# Fitting an antibody to a loop and helix of a Campylobacter DUF1508 protein

How does an antibody hold a surface that offers so little side chain to grip? Our site, on a DUF1508 domain-containing protein from Campylobacter, includes a glycine-containing loop flanked by acidic residues. Beside it lies a helix that mixes nonpolar and charged groups.

The target sequence is: MAEFLIKDAKDGCKFDLLYDGHVLCTSEVYTSKAACKNGIESVAKNAALNKIEDQIAGGEKLNNPKFELYTDKADKVRFRLTASNGQIIAVSKDFEAKADALKVIELIVKQAAKAKIKEA

Our starting antibody Fv is: VH: QVQLVQSGAEVKKPGASVKVSCKAFGYTFTYKAIHWVRQAPGQGLEWVGWINPYNGKTNYAQKFQGRVTMTRDTSISTAYMELSRLRSDDTAVYYCARENTNLGALDIWGQGTMVTVSS VL: DIQMTQSPSSVSASVGDRVTIACRASESVLSQLNWYQQRPGKAPQLLIYAASRLLSGVPSRFSGSGSGTDFTLTINSLQPEDFATYYCQQSLDYPFTFGGGTKLEIK

A model of the two together, with the target as the first chain:
């Protein structure tokens, strides 16, 4: 069962997308709960496009919005989701393998648009 | 129009090294990963590894770790695979193939390079 | 490594027949499953990607289905040029592993 969970943050609020209690991705900090809800709509809309720029496998750049699949400075796999203006609207934890990141991306693509919004 | 052209057949003795080239035409070379796949006579396909030609990063199958080196020269749109300490079971046709990351598949293949290792 | 098991290893068929080839992964590969055709003495050629998507220019008599661990390639109304060896391949995780191949022979 997928849900967006809005929670308090230091200078505002943020949200997680959860699936069966596991965090799939996390937002930036927003100034208000209304801004958080707009961010949730942005994630749901842009994730559904299922557009993945695989930076691990090559240098081809795609237009926003997109998932960016990349390696971080510690050589771990990560992804982030951008809106059409290039703003990062959701980020992942690190992963050991590209396959694990891709499995999470698939869940986000399938579940985000039908996830319920919940407040902590 | 889009194609990969490989270097010619090689005959080697056990213990030697071989370096196979793969020249890309008709697309931006640094955009798409180059994979290497081999096929022993009468056998199936075996993945050797890949190189990201944009940044030069590589990933090798565990079986080849320590014996294979993949490089590229972006100025001539060419990828290379070097296999060292050759043995008779390395006899195979070696293919380079382009990964189209939007497809998640190897959409363009070179013609193959026969490498024969015999004493 | 993700093991790919293909069946059958060979099949004899006639022009006009319908043939199905099965591919099973040892763990879920989502829809990251590709099919290649290899004619004798030639390099493999991509037919189907993402389990069911036909590459541009591939005849519509080819189709792919499945997700997760179980996949099939179907060729409807075989043509003479379809007699070749077919390989499945997962592209979810490195190493990209191939099935053992299915040789399609003329009866």
């Amino acid at each position: 069962m997928a849900e967006f969970l809005i929670k308090d943050a230091k200078d505002g609020c943020k949200f997680d997308l959860l699936y069966d209690g596991h965090v799939l991705c996390t937002s930036e900090v927003y100034t208000s709960k209304a801004a958080c809800k707009n961010g949730i709509e942005s994630v749901a809309k842009n994730a559904a496009l299922n557009k993945i720029e695989d930076q691990i496998a090559g240098g081809e750049k795609l237009n926003n919005p997109k998932f960016e699949l990349y390696t971080d400075k510690a050589d771990k796999v990560r992804f982030r989701l951008t809106a059409s203006n290039g703003q990062i609207i959701a980020v992942s934890k690190d992963f050991e393998a590209k396959a694990d990141a891709l499995k999470v991306i698939e869940l986000i693509v399938k579940q985000a648009a039908k996830a319920k919004i919940k407040e902590a | 129009q889009v194609q990969l052209v490989q270097s010619g057949a090689e005959v080697k003795k056990p213990g030697a090294s071989v370096k196979v080239s793969c020249k890309a035409f008709g697309y931006t070379f640094t955009y798409k990963a180059i994979h290497w796949v081999r096929q022993a006579p009468g056998q199936g396909l075996e993945w050797v590894g890949w190189i990201n030609p944009y940044n030069g990063k590589t990933n090798y199958a565990q079986k080849f770790q320590g014996r294979v080196t993949m490089t590229r020269d972006t100025s001539i749109s060419t990828a290379y695979m070097e296999l060292s300490r050759l043995r008779s079971d390395d006899t195979a046709v070696y293919y380079c193939a382009r990964e189209n990351t939007n497809l998640g598949a190897l959409d363009i293949w070179g013609q193959g390079t026969m490498v024969t290792v015999s004493s | 490594d993700i093991q790919m098991t293909q069946s059958p290893s060979s099949v004899s068929a006639s022009v006009g027949d319908r043939v199905t080839i099965a591919c099973r992964a040892s763990e879920s590969v989502l829809s990251q499953l590709n099919w290649y055709q290899q004619r004798p003495g030639k390099a493999p050629q991509l037919l189907i990607y993402a389990a069911s998507r036909l590459l541009s220019g591939v005849p519509s008599r080819f189709s792919g289905s499945g997700s997760g661990t179980d996949f099939t390639l179907t060729i409807n109304s075989l043509q003479p040029e379809d007699f070749a060896t077919y390989y499945c391949q997962q592209s979810l995780d490195y190493p990209f592993t191939f099935g053992g191949g299915t040789k399609l022979e003329i009866k």

All structures and outcomes here come from computation rather than measurement. H: and L: mark the antibody's heavy and light chains, unprefixed residues belong to the target, and numbering is sequential along each chain. We compare each mutant with the parent sequence, the best design up to that point.

## 1. H:p.Thr101Ala

We begin in CDR-H3, where H:Thr101 rests against target Asp54 and Ala57. Shortening it to alanine is computed to be highly unfavorable. No reliable pose emerges, but the lost packing is a plausible cause.

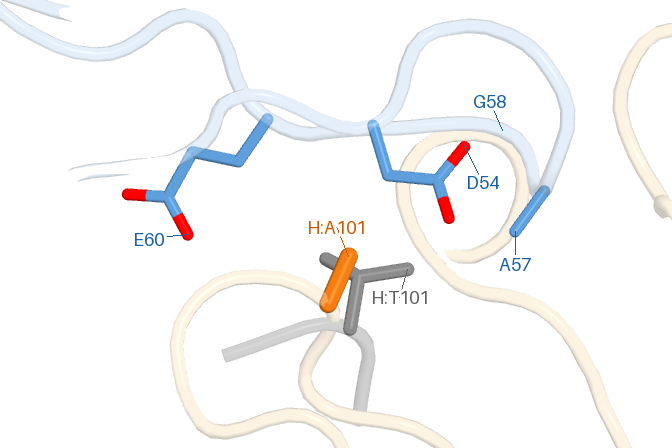
H:p.Thr101Ala, with the old side chain gray, the new one orange, and target Asp54, Ala57, Gly58 and Glu60 blue. Here and below, any dashes link polar atoms that lie close in one sampled model; only those that persist from model to model count as bonds in the text.

## 2. L:p.Asp93Thr

In CDR-L3, L:Asp93 lies against Ala99 of the target helix. With threonine here, the mutant is expected to be a much weaker binder, and its placement is uncertain. Perhaps a β-branched side chain suits this antibody loop poorly.

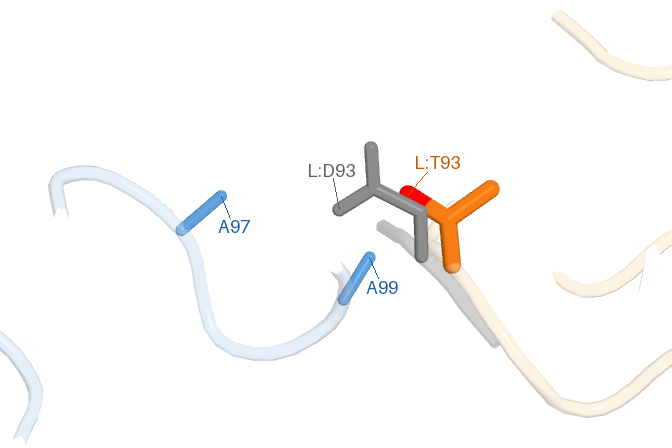
L:p.Asp93Thr beside target Ala97 and Ala99.

## 3. H:p.Lys57Asn

H:Lys57, in CDR-H2, forms a salt bridge with target Asp75. The substitution to asparagine is computed to be strongly unfavorable. We have no trustworthy structure to inspect, though a short, neutral amide would presumably forfeit that charge pairing.

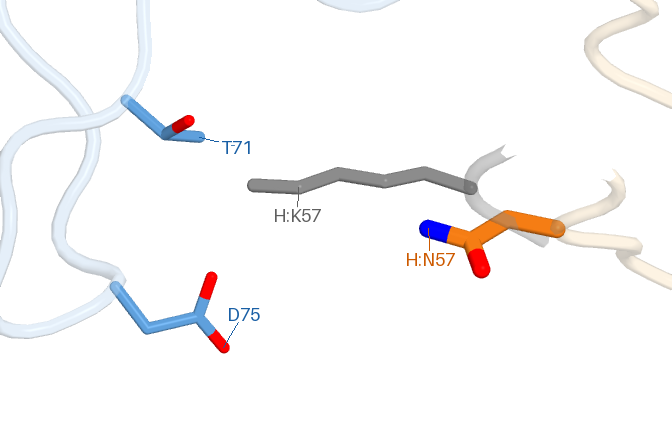
H:p.Lys57Asn with target Thr71 and Asp75.

## 4. H:p.Gly104Phe

H:Gly104, in CDR-H3, makes no consistent contact with the target. With phenylalanine in its place, the mutant is expected to be a much stronger binder, and it becomes the parent sequence.

The ring settles against target Asp54 and Leu102, while H:Thr101 gives up its contact with Asp54. It probably fills space that glycine leaves empty between strand and helix, burying nonpolar surface.

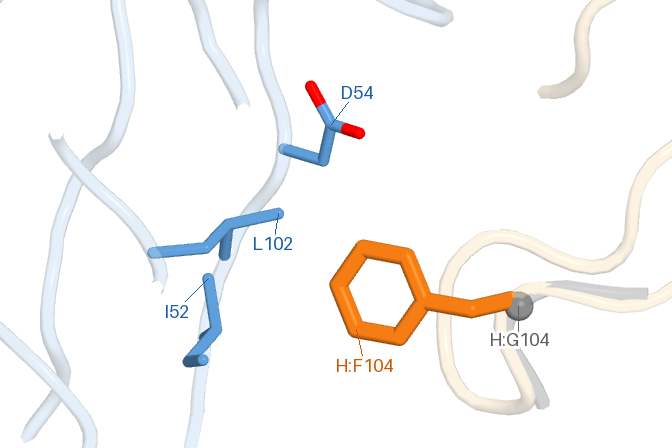
H:p.Gly104Phe with target Ile52, Asp54 and Leu102.

## 5. H:p.Tyr31Ala and H:p.Lys32Arg

Now two CDR-H1 neighbours change together. H:Tyr31 leans on target Glu60 and makes backbone-to-backbone hydrogen bonds with Gly59 and Glu60, while H:Lys32 forms a salt bridge with Glu60. The combination is computed to be very unfavorable.

Yet alanine and arginine keep all those interactions. The contacts do not explain the result, and we cannot assign it to either substitution.

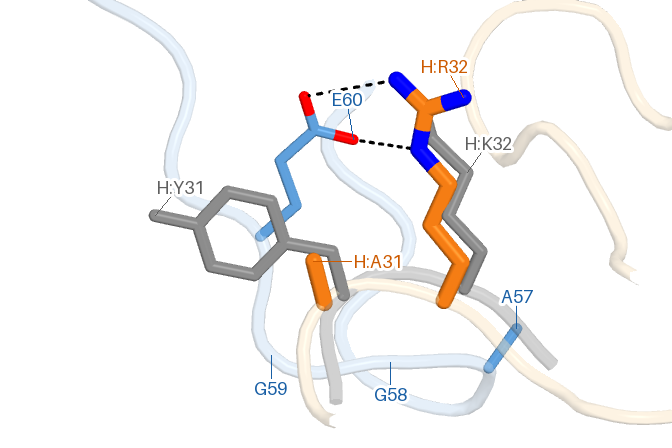
H:p.Tyr31Ala and H:p.Lys32Arg along target Ala57 through Glu60.

## 6. H:p.Tyr31Arg

Here H:Tyr31, the partner of target Gly59 and Glu60, changes alone. The arginine mutant is expected to be a far weaker binder. Again the backbone bonds and packing survive, so the aromatic ring may contribute something these contacts miss, such as support for the shape of CDR-H1.

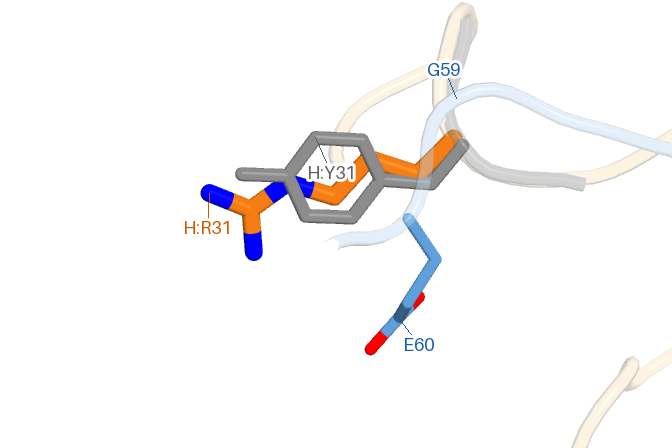
H:p.Tyr31Arg next to target Gly59 and Glu60.

## 7. L:p.Leu30Trp and L:p.Leu92Met

Two leucines face the target helix: L:Leu30 of CDR-L1 touches Lys103 and Glu106, and L:Leu92 of CDR-L3 touches Ala99 and Leu102. Replacing them with tryptophan and methionine is computed to be highly unfavorable.

The antibody can no longer be placed with confidence. The bulky indole or the more flexible methionine might spoil the fit, but their effects are inseparable here.

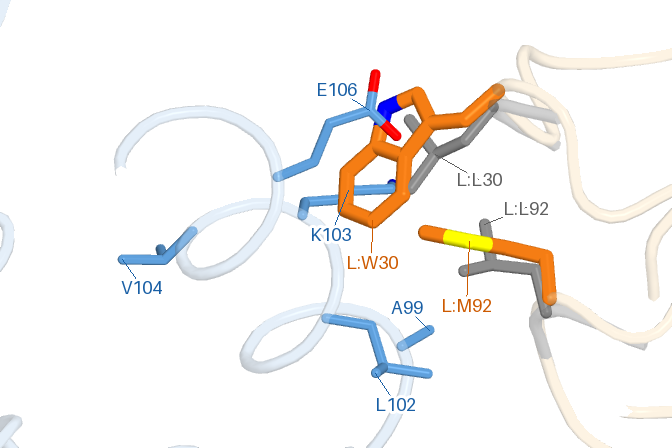
L:p.Leu30Trp and L:p.Leu92Met laid onto the parent's pose, with target Ala99, Leu102, Lys103 and Glu106.

## 8. L:p.Leu30Arg

What if only L:Leu30, lying against target Lys103 and Glu106, changes? With arginine there, the mutant is expected to be a much weaker binder.

Arginine forms a salt bridge with target Asp100, but the pose shifts, and H:Tyr31 loses its backbone bonds and packing at the target loop. One new ion pair apparently cannot repay that disruption.

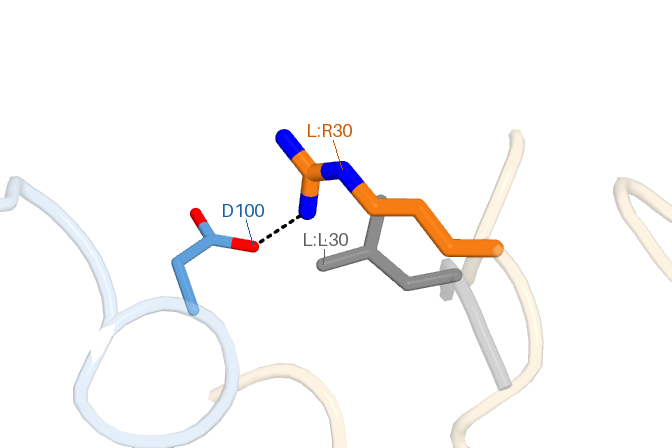
L:p.Leu30Arg and target Asp100, with the parent laid onto the new pose.

## 9. L:p.Gln32Tyr

L:Gln32, in CDR-L1, only grazes target Leu102. The substitution to tyrosine is computed to be favorable, and it joins H:Phe104 in the parent sequence. Tyrosine now makes full contact with Leu102, probably because a broad ring covers a nonpolar side chain better than a flexible amide does.

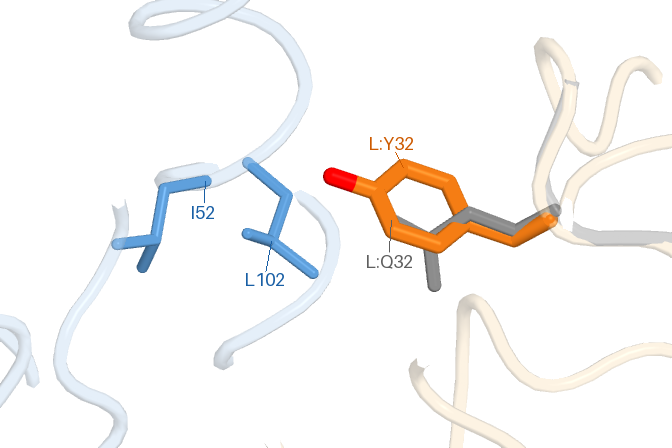
L:p.Gln32Tyr with target Ile52 and Leu102.

## 10. H:p.Asn52Asp

In CDR-H2, H:Asn52 hydrogen-bonds to the backbone of target Ile56 and touches Ala57. Exchanging it for aspartate is computed to be strongly unfavorable, and no dependable pose results.

The two residues have nearly the same shape, which suggests a chemical cause. Asparagine's amide can donate a hydrogen bond to a backbone carbonyl, whereas a carboxylate cannot, and its charge is costly to bury.

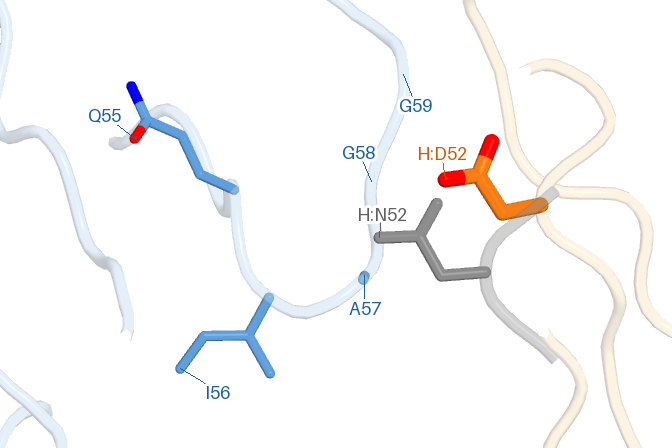
H:p.Asn52Asp beside target Gln55 through Gly59.

## 11. H:p.Lys32Tyr and L:p.Asp93Ala

H:Lys32 pairs with target Glu60, and L:Asp93 rests on Ala99. With tyrosine and alanine in their places, the mutant is expected to be a stronger binder, and we carry both forward.

H:Tyr32 lies against Glu60 and hydrogen-bonds to it, as H:Asn102 gains a bond to the same residue. L:Ala93 merely brushes Ala99. Meanwhile, H:Tyr31 loses its backbone bond to Glu60, and H:Trp50 and H:Asn52 release Ala57. The new arrangement around Glu60 may outweigh these losses, or removing the aspartate may help; neither substitution is tested alone.

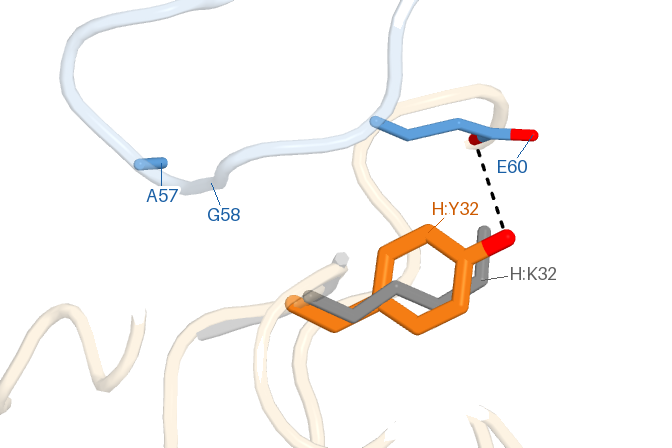
H:p.Lys32Tyr with target Ala57, Gly58 and Glu60.

## 12. L:p.Leu92Ala

We return to L:Leu92, which covers target Ala99 and Leu102. Trimming it to alanine is computed to be very unfavorable.

A backbone hydrogen bond to Ala99 replaces the packing. Elsewhere, H:Asn52 bonds to the Gln55 backbone, H:Tyr54 meets Lys61, and H:Glu99 forms a salt bridge with Lys98, but H:Tyr32 and H:Asn102 lose their hold on Glu60. Leucine's bulk therefore seems to help position the wider interface.

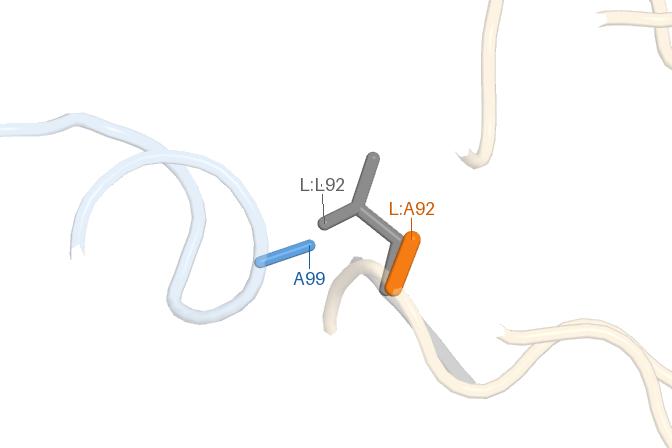
L:p.Leu92Ala and target Ala99, with the parent laid onto the new pose.

## 13. H:p.Ala33Trp and L:p.Leu92Ser

H:Ala33, in CDR-H1, sits against target Ala57 and shares a backbone hydrogen bond with it, while L:Leu92 contacts Ala99 and Leu102. This double mutant is expected to be a far weaker binder, and its pose is unresolved.

Serine probably sacrifices leucine's packing, as alanine does. Tryptophan may also crowd the target loop, although we cannot isolate its effect.

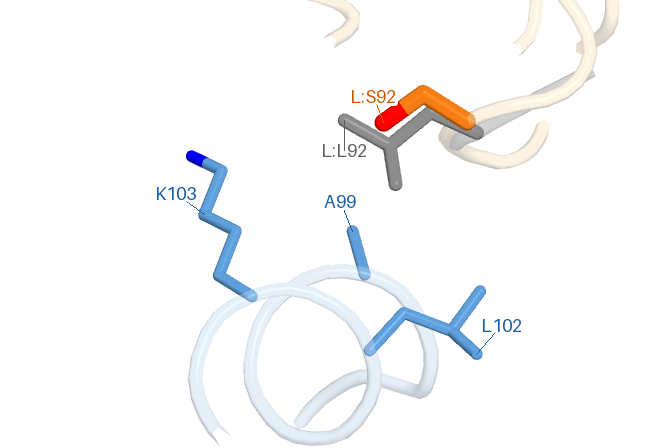
L:p.Leu92Ser laid onto the parent's pose, with target Ala99, Leu102 and Lys103.

## 14. H:p.Tyr31Arg

In the current parent sequence, H:Tyr31 bonds to the backbone of target Gly59 and leans on Glu60. Arginine in this setting is computed to be unfavorable, though less severely than before.

It keeps both contacts, while H:Trp50 regains Ala57 and H:Asn102 reaches Leu62. However, H:Thr30 loses its backbone bond to Gly59, and H:Asn52 and H:Tyr54 come away from Gly58 and Gly59, respectively. A looser fit around these glycines may be the cost.

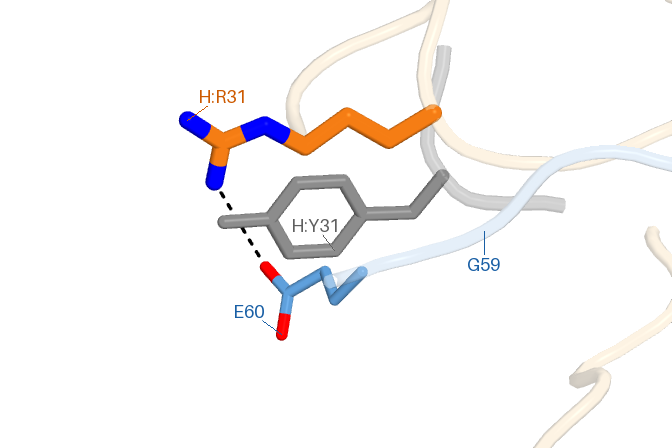
H:p.Tyr31Arg with target Gly59 and Glu60.

## What this target asks of a binder

The best design is mutant 11, which carries H:p.Lys32Tyr, H:p.Gly104Phe, L:p.Gln32Tyr and L:p.Asp93Ala. Its interface is confidently modelled, and it is expected to be a much stronger binder than the starting Fv.

Its sequence is: VH: QVQLVQSGAEVKKPGASVKVSCKAFGYTFTYYAIHWVRQAPGQGLEWVGWINPYNGKTNYAQKFQGRVTMTRDTSISTAYMELSRLRSDDTAVYYCARENTNLFALDIWGQGTMVTVSS VL: DIQMTQSPSSVSASVGDRVTIACRASESVLSYLNWYQQRPGKAPQLLIYAASRLLSGVPSRFSGSGSGTDFTLTINSLQPEDFATYYCQQSLAYPFTFGGGTKLEIK

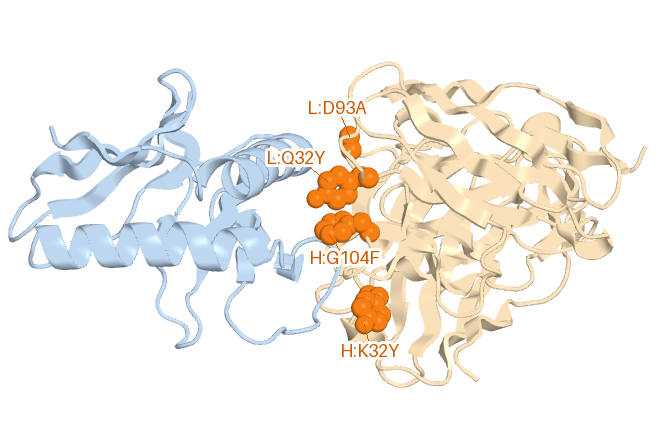
The whole final complex, with the target pale blue, the binder pale orange, and side chains that differ from the start as orange spheres.

At the target loop, the predictions favor backbone pairing through H:Thr30, H:Tyr31 and a small H:Ala33, with a neutral hydrogen-bond donor at H:Asn52. They prefer tyrosine to arginine at H:Tyr31, and accept uncharged partners for Glu60 in H:Tyr32 and H:Asn102. They also favor keeping H:Thr101 against Asp54 and Ala57, and the positive H:Lys57 opposite Asp75.

At the helix, they favor surrounding Leu102 with the rings of H:Phe104 and L:Tyr32 and the aliphatic L:Leu92, with L:Leu30 alongside on Lys103 and Glu106.

They argue against shrinking H:Thr101 or L:Leu92, replacing L:Asp93 with threonine, and introducing a carboxylate at H:Asn52 or an arginine at L:Leu30. In these models, a new salt bridge is poor compensation for losing hold of the target loop.